User: The target is Epiphycan-like isoform X1, from Clupeocephala.

Target sequence: MPSCLLCVCISGSVHCDDSDLTQIPPLPKETKHFYARFNKITEVRATDFININLLKQIDLSGNQTGKVNEDAFRSLLQLQDLMLADNNIYALPELPATLKHIDVGNNQLRSSGMHAEAFKNNNIQSMSQDTICNTQDKNKLPYFPQIVCICSHCQ

Starting minibinder: MSEEKKAYRVKVSPVESDDPDLEGKYRVTVSDERTGRELHNVIVSREEAFEAAKKFLEKGAKYEGEKPDEIKEYLQ

Structure prediction before any mutation:
Amino acid sequence: MPSCLLCVCISGSVHCDDSDLTQIPPLPKETKHFYARFNKITEVRATDFININLLKQIDLSGNQTGKVNEDAFRSLLQLQDLMLADNNIYALPELPATLKHIDVGNNQLRSSGMHAEAFKNNNIQSMSQDTICNTQDKNKLPYFPQIVCICSHCQ
Amino acid sequence: MSEEKKAYRVKVSPVESDDPDLEGKYRVTVSDERTGRELHNVIVSREEAFEAAKKFLEKGAKYEGEKPDEIKEYLQ
Repeated sequence: MPSCLLCVCISGSVHCDDSDLTQIPPLPKETKHFYARFNKITEVRATDFININLLKQIDLSGNQTGKVNEDAFRSLLQLQDLMLADNNIYALPELPATLKHIDVGNNQLRSSGMHAEAFKNNNIQSMSQDTICNTQDKNKLPYFPQIVCICSHCQ
Repeated sequence: MSEEKKAYRVKVSPVESDDPDLEGKYRVTVSDERTGRELHNVIVSREEAFEAAKKFLEKGAKYEGEKPDEIKEYLQ
């Protein structure tokens, strides 16, 4: 079912928070901002964002997402903000070079899921405190010189 | 209805401007009711503004601003 039937679409923005979605719906090609927090989405597929090339912000926080396909974000050459907090994600795909802000706090990421390859050629400027501080093996997280760690432990 | 803590807040107001290209246009502001953060702010036609507002209201959004009859029906 098209997103504008399930969600509220207005001028480049698609608002799907709290809509009981189990998968990412087909988005309008002109979508710049996609909010689908607090749904039941279980995966991000390789095809979910194909040809949605104007996307600047994606917020899938508070879903049940475990699998994020390795190609899910590859073509999003304008993507700046990626919010994936409060999911069951165990590995990140390669992130686009345009990405500036990421939040993957409260997920199932381990050092094996935080491969340096996922952060190759990007200019990430901030990462949520929970993303950096909420892993059980903090010594194996990649260092991001453009990101300031603000955990209560790191101050 | 959905719980208020998970709903959007939508404000619809007429644009106050001397620019004739903006005459009759409305500003729609969409905010995250839980945090107060502004998510989207656009100027659109009257029809587009109130059609979006009705859809947000159907999803339990909090509403501010202009309340034409078509919107008042949704606020009961």

All structures and binding outcomes here are computed predictions, not measurements.

In the first round, does K59R tighten or loosen the modelled complex?

Model: Neither; predicted binding is about the same, so the starting design remains the incumbent. In the binder's first helix, K59 hydrogen-bonds to the target's S19 and L6 backbone and rests against its C7 and V8. Arginine keeps those bonds but loses the packing, which suggests that this packing is dispensable.

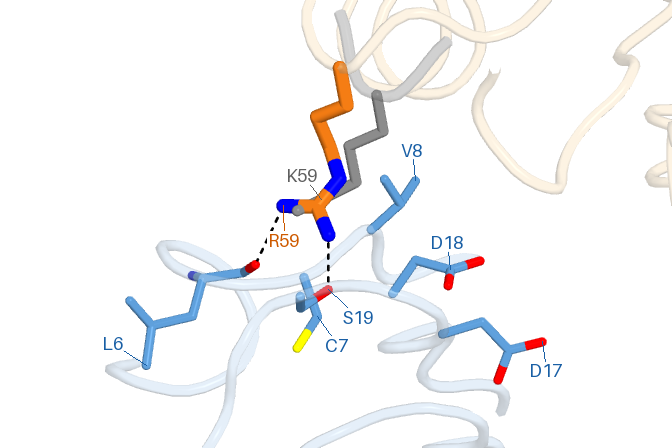
K59R, with the old side chain in gray, the new one in orange, and target residues including L6, C7, V8 and S19 in blue. Throughout, dashed lines are the polar contacts of just the one model drawn; the text counts only contacts that most of the models share.

User: Is K6N/A7S an improvement over the incumbent?

Model: Yes, a predicted improvement, and it becomes the incumbent. In the binder's opening loop, K6 has no steady target contact, while N6 grazes target D18. A7 only brushes D18, while S7 hydrogen-bonds to target D17. A hydroxyl plausibly suits this acidic loop, but neither mutation can be credited alone.

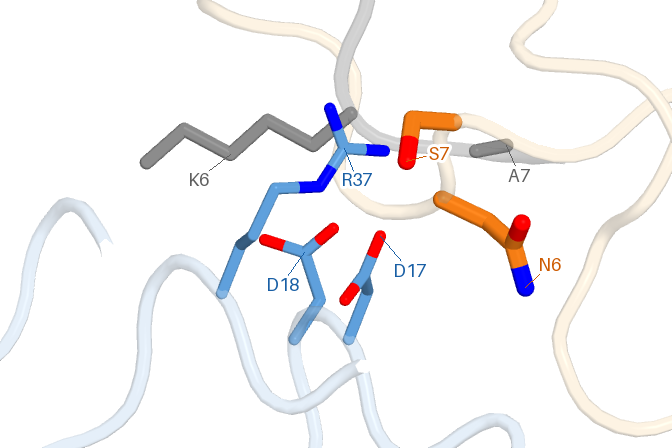
K6N/A7S beside target D17, D18 and R37.

User: Does the H40T variant still hold onto the target as well?

Model: Yes, and even better in the model, so H40T is carried forward. On the binder's third strand, H40 hydrogen-bonds to the target backbone at I10 and S11 and leans on S13. T40 instead bonds to target S13 and H15, and binder L39 gains packing against H15. The short polar side chain may fit this target strand more closely.

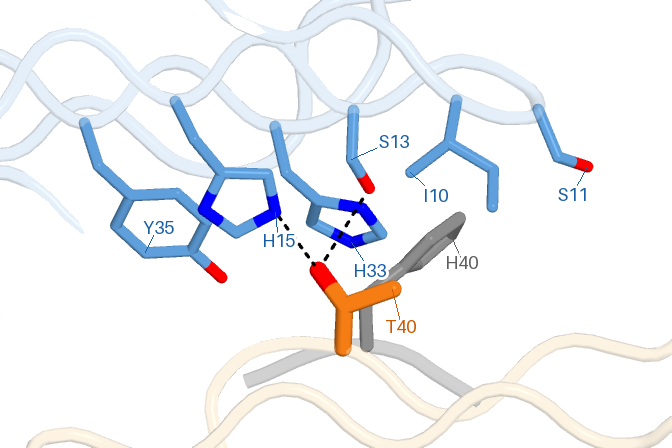
H40T with target I10, S11, S13, H15, H33 and Y35.

User: What does E4K do to affinity?

Model: It leaves predicted affinity about where it is, and the incumbent stays. Neither side chain at this position in the binder's opening loop makes a lasting target contact. Binder K59 loses its bond to the target's L6 backbone, at no evident cost.

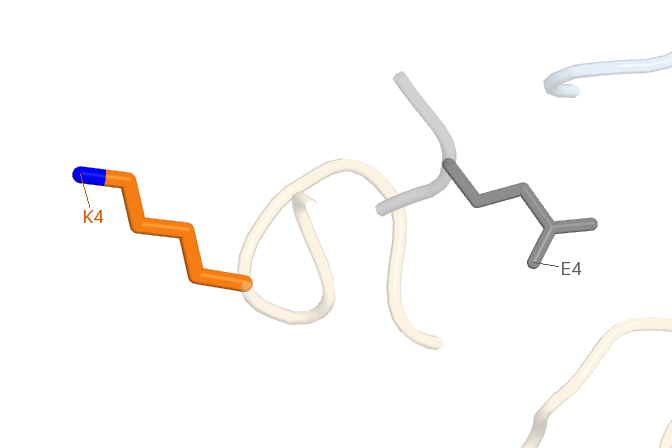
E4K, with the old binder laid onto the new pose and no target residue near enough to draw.

User: Is binding impaired by F56D?

Model: Yes, predicted binding is severely impaired. F56, in the binder's first helix, lies against target V8 and H15. The variant cannot be placed reliably, so its contacts are unknown. A short, charged aspartate is probably a poor substitute for an aromatic ring covering that surface.

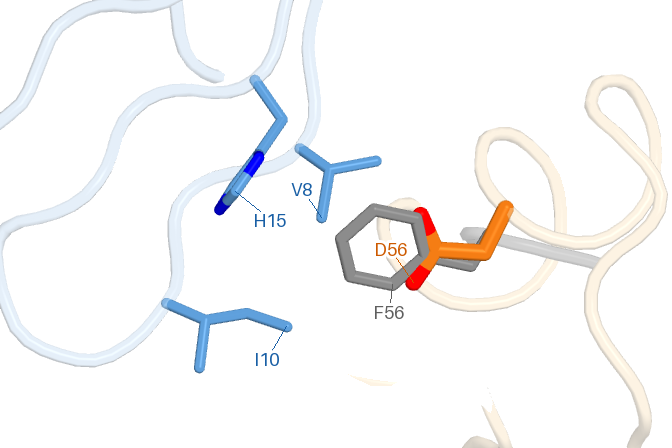
F56D with target V8, I10 and H15.

User: Is K5E/T40L bad news for binding?

Model: Yes, predicted binding suffers greatly. In the incumbent, loop residue K5 rests against target D18, and T40 bonds to target S13 and H15. The variant has no dependable bound structure. Glutamate could repel D18, and leucine cannot make threonine's side-chain hydrogen bonds, so either or both may be responsible.

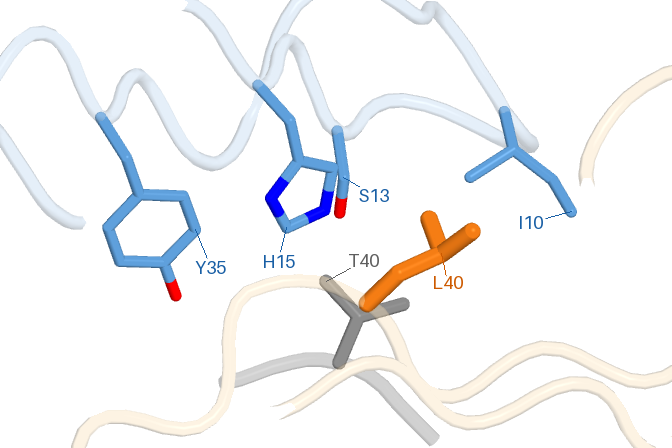
T40L, with the variant laid onto the earlier design's pose, near target I10, S13, H15 and Y35.

User: Does Y8V/A52L tighten or loosen the modelled complex?

Model: It loosens the modelled complex. On the binder's first strand, Y8 lies against target H15 and D17 and bonds to the D17 backbone; valine only skims target D17 and R37. Helix position 52 meets target I10 as either alanine or leucine, but binder V28 and V44 lose I10, and V42 loses target S11.

Gains by binder S7, with target D17 and F38, and by binder T40, with I10, do not compensate. Leucine may crowd the cluster around I10, though its effect is not isolated.

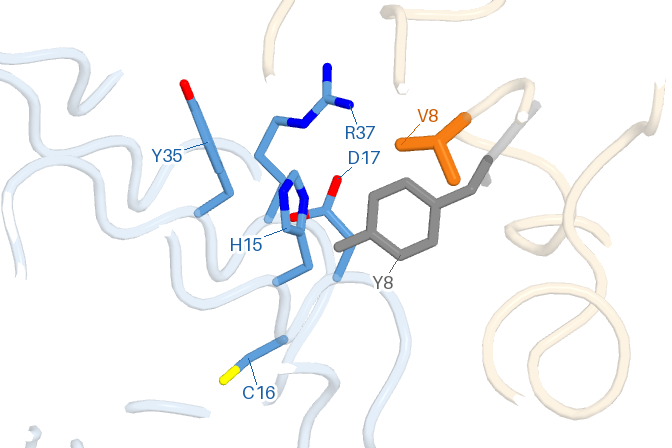
Y8V with target H15, C16, D17, Y35 and R37.

User: Is K5R/K55V an improvement over the incumbent?

Model: No, it is predicted to be a large step backward. Binder K5 contacts target D18, and K55, in the first helix, lies against target V8. No trustworthy placement emerges for the variant. Valine has less reach than lysine and suits helices less well, but K5R could also contribute.

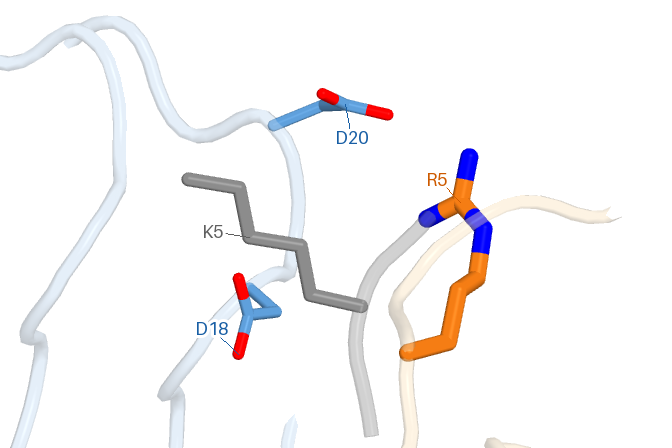
K5R near target D18 and D20.

User: Does the E48F variant hold on as well as the incumbent?

Model: No, it is predicted to hold on far less well. E48, in the binder's first helix, only grazes target I10, and the model cannot settle on a bound arrangement with phenylalanine there. So marginal a contact does not explain the loss.

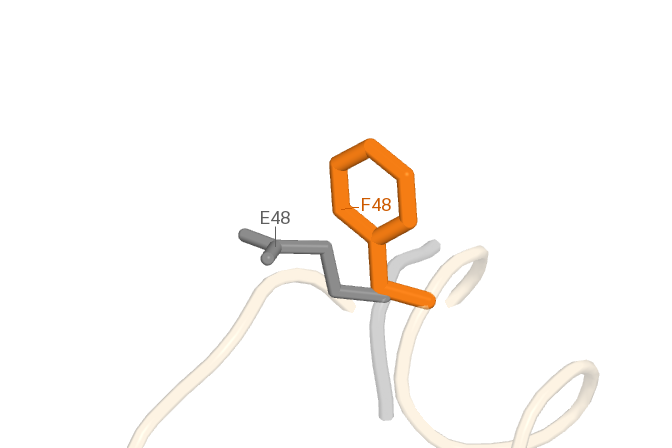
E48F, with no target residue close enough to show.

User: What does Y8N do to affinity?

Model: It raises predicted affinity, and Y8N joins K6N/A7S/H40T in the incumbent. This strand position gives up tyrosine's packing against target H15 and D17 and its bond to the D17 backbone, leaving only light contact with target D17 and R37. Next door, however, binder S7 gains a backbone hydrogen bond with target D18 and packing against target F38. The smaller polar residue may let the binder's loop settle against the target.

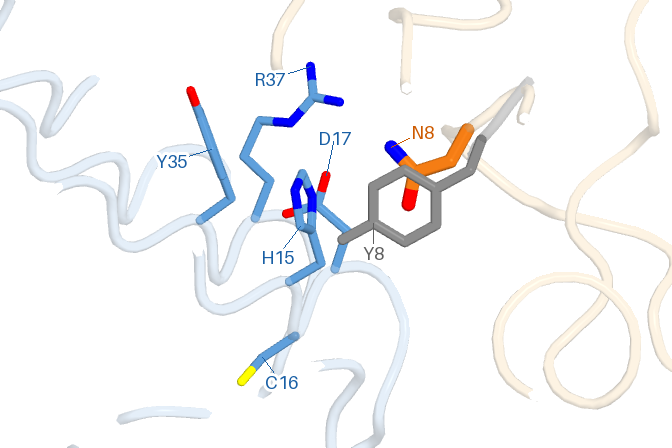
Y8N with target H15, C16, D17, Y35 and R37.

User: Is binding impaired by E73K?

Model: Yes, it is impaired in the prediction. Position 73, in the binder's second helix, has no steady target contact before or after. Binder N8 gains a hydrogen bond to target R37, while S7 loses its packing against target F38. Any effect seems indirect, and the contacts do not reveal its cause.

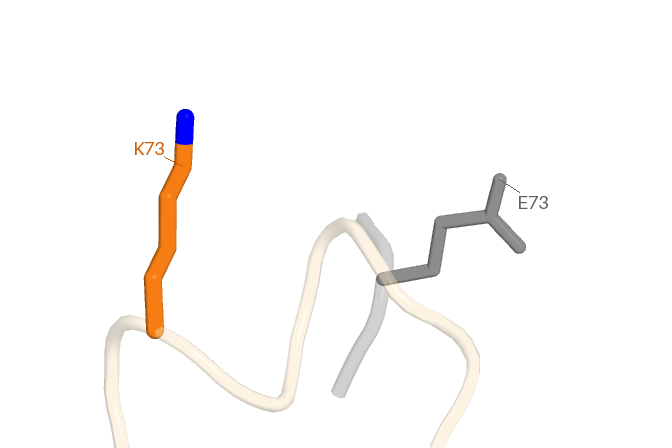
E73K, with the old binder laid onto the new pose and no target residue within drawing range.

User: Is E64V bad news for binding?

Model: Yes, predicted binding suffers badly. This binder loop position makes no lasting target contact with either side chain. Yet binder S7 loses its hydrogen bonds to target D18 and its contact with F38, while N8 gains a bond to target R37. The release of S7 may account for the drop, but how E64V brings it about is unclear.

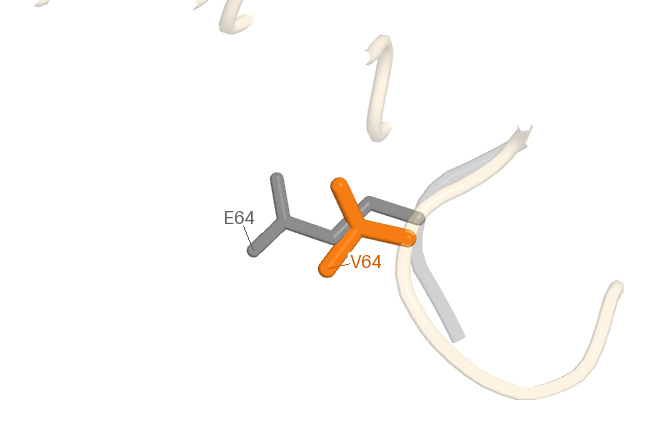
E64V, with no target residue near enough to draw.

User: On the current incumbent, does E4K tighten or loosen the complex?

Model: It greatly loosens the modelled complex. Binder E4 has no steady contact, whereas K4 brushes target D18 and F38, and binder S7 loses its hold on both. A new salt bridge from binder R37 to target D59 does not make up the difference. The same mutation is neutral before Y8N, so lysine may disturb a loop arrangement that Y8N favors.

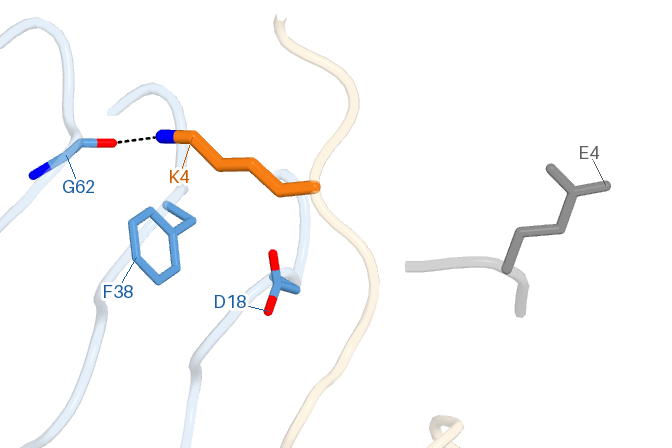
E4K, with the old binder laid onto the new pose, near target D18, F38 and G62.

User: Is K55M an improvement over the incumbent?

Model: No, it is a predicted step backward. Lysine and methionine both rest against target V8 from the binder's first helix, so the contacts do not explain the difference. Lysine's charged tip may matter as well as its nonpolar stem.

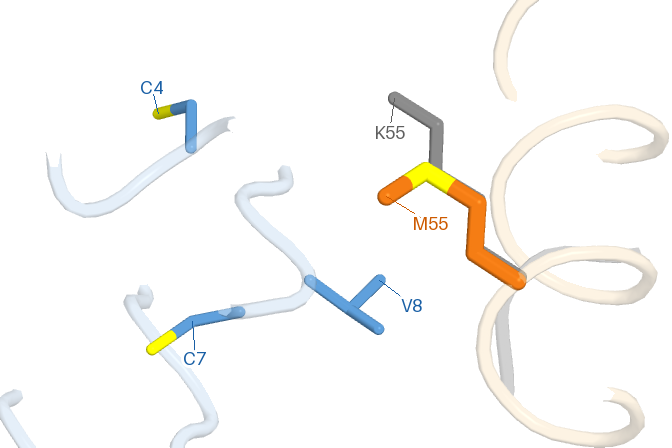
K55M with target C4, C7 and V8.

User: Does the D32G variant still hold on as well?

Model: No, its predicted hold is far weaker. D32, on the binder's second strand, forms a salt bridge with target R37, while glycine makes no steady contact. Binder N8 picks up a hydrogen bond to that arginine, but S7 loses target D18 and F38. Both the missing charge pair and a more flexible strand could contribute.

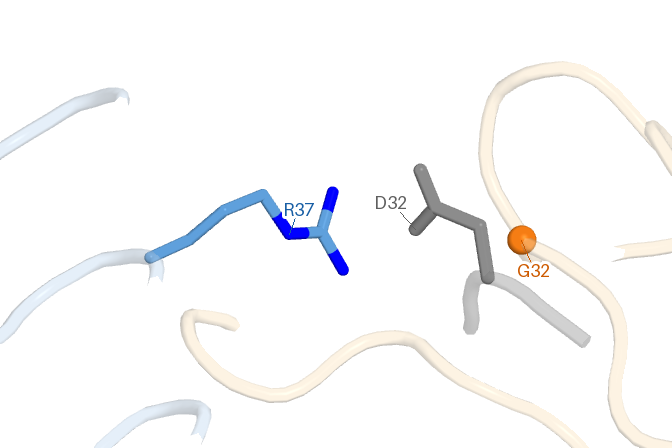
D32G beside target R37.

User: What does L39I do to affinity?

Model: It sharply reduces predicted affinity. On the binder's third strand, both residues make a backbone hydrogen bond with target Y35 and pack against it, and binder R34 even gains contact with target F38. The contacts leave the loss unexplained, though isoleucine's branch near the backbone may fit less well.

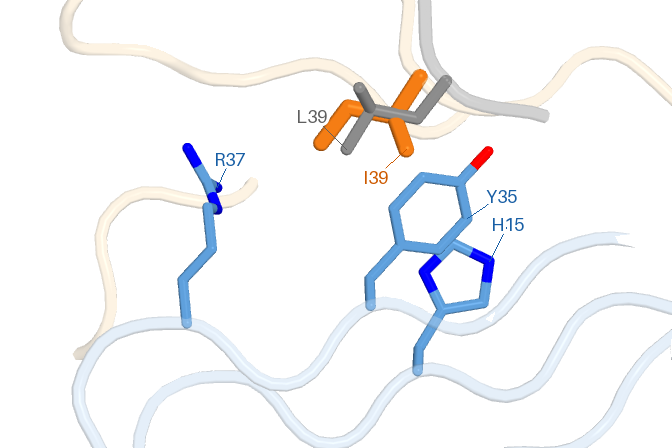
L39I with target H15, Y35 and R37.

User: Which design is best overall?

Model: The incumbent carrying K6N/A7S/Y8N/H40T. It is predicted to bind far better than the start, and its interface is modelled with confidence.

Final sequence: MSEEKNSNRVKVSPVESDDPDLEGKYRVTVSDERTGRELTNVIVSREEAFEAAKKFLEKGAKYEGEKPDEIKEYLQ

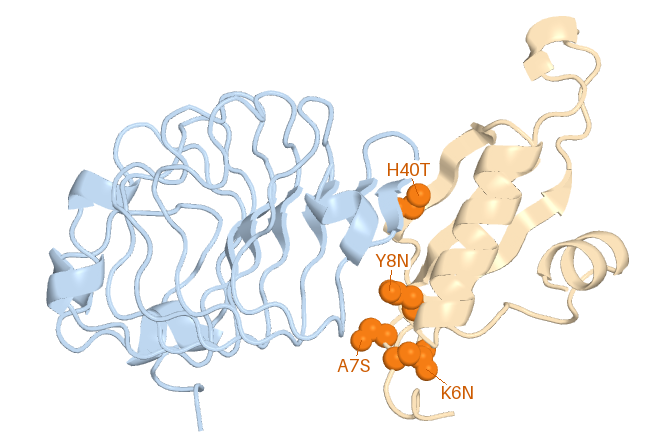
The whole final complex, with the target in pale blue, the binder in pale orange and the side chains that differ from the start as orange spheres.

User: What does this target want from a binder?

Model: The predictions favor nonpolar cover for the target's strands. Binder V28, V42, V44 and the small A52 gather around target I10, V30 meets target H15, and the aromatic F56 spans target V8 and H15. Binder K55 also rests on V8 and does better than methionine, while L39 pairs with target Y35 and does far better than isoleucine.

Around that core, they favor well-matched polar groups: binder T40 for target S13 and H15, the acidic D32 for target R37, and lysine or arginine at 59 for target S19 and the L6 backbone. Small polar residues suit binder positions 7 and 8, where N8 appears to help S7 engage target D18 and F38.

The predictions argue against aspartate at binder position 56, glycine at 32 and phenylalanine at 48, and against the pairs K5E/T40L, Y8V/A52L and K5R/K55V. They also favor keeping binder E4, E64 and E73 in this design: none contacts the target steadily, yet the replacements tried weaken predicted binding and cost S7 some or all of its contacts.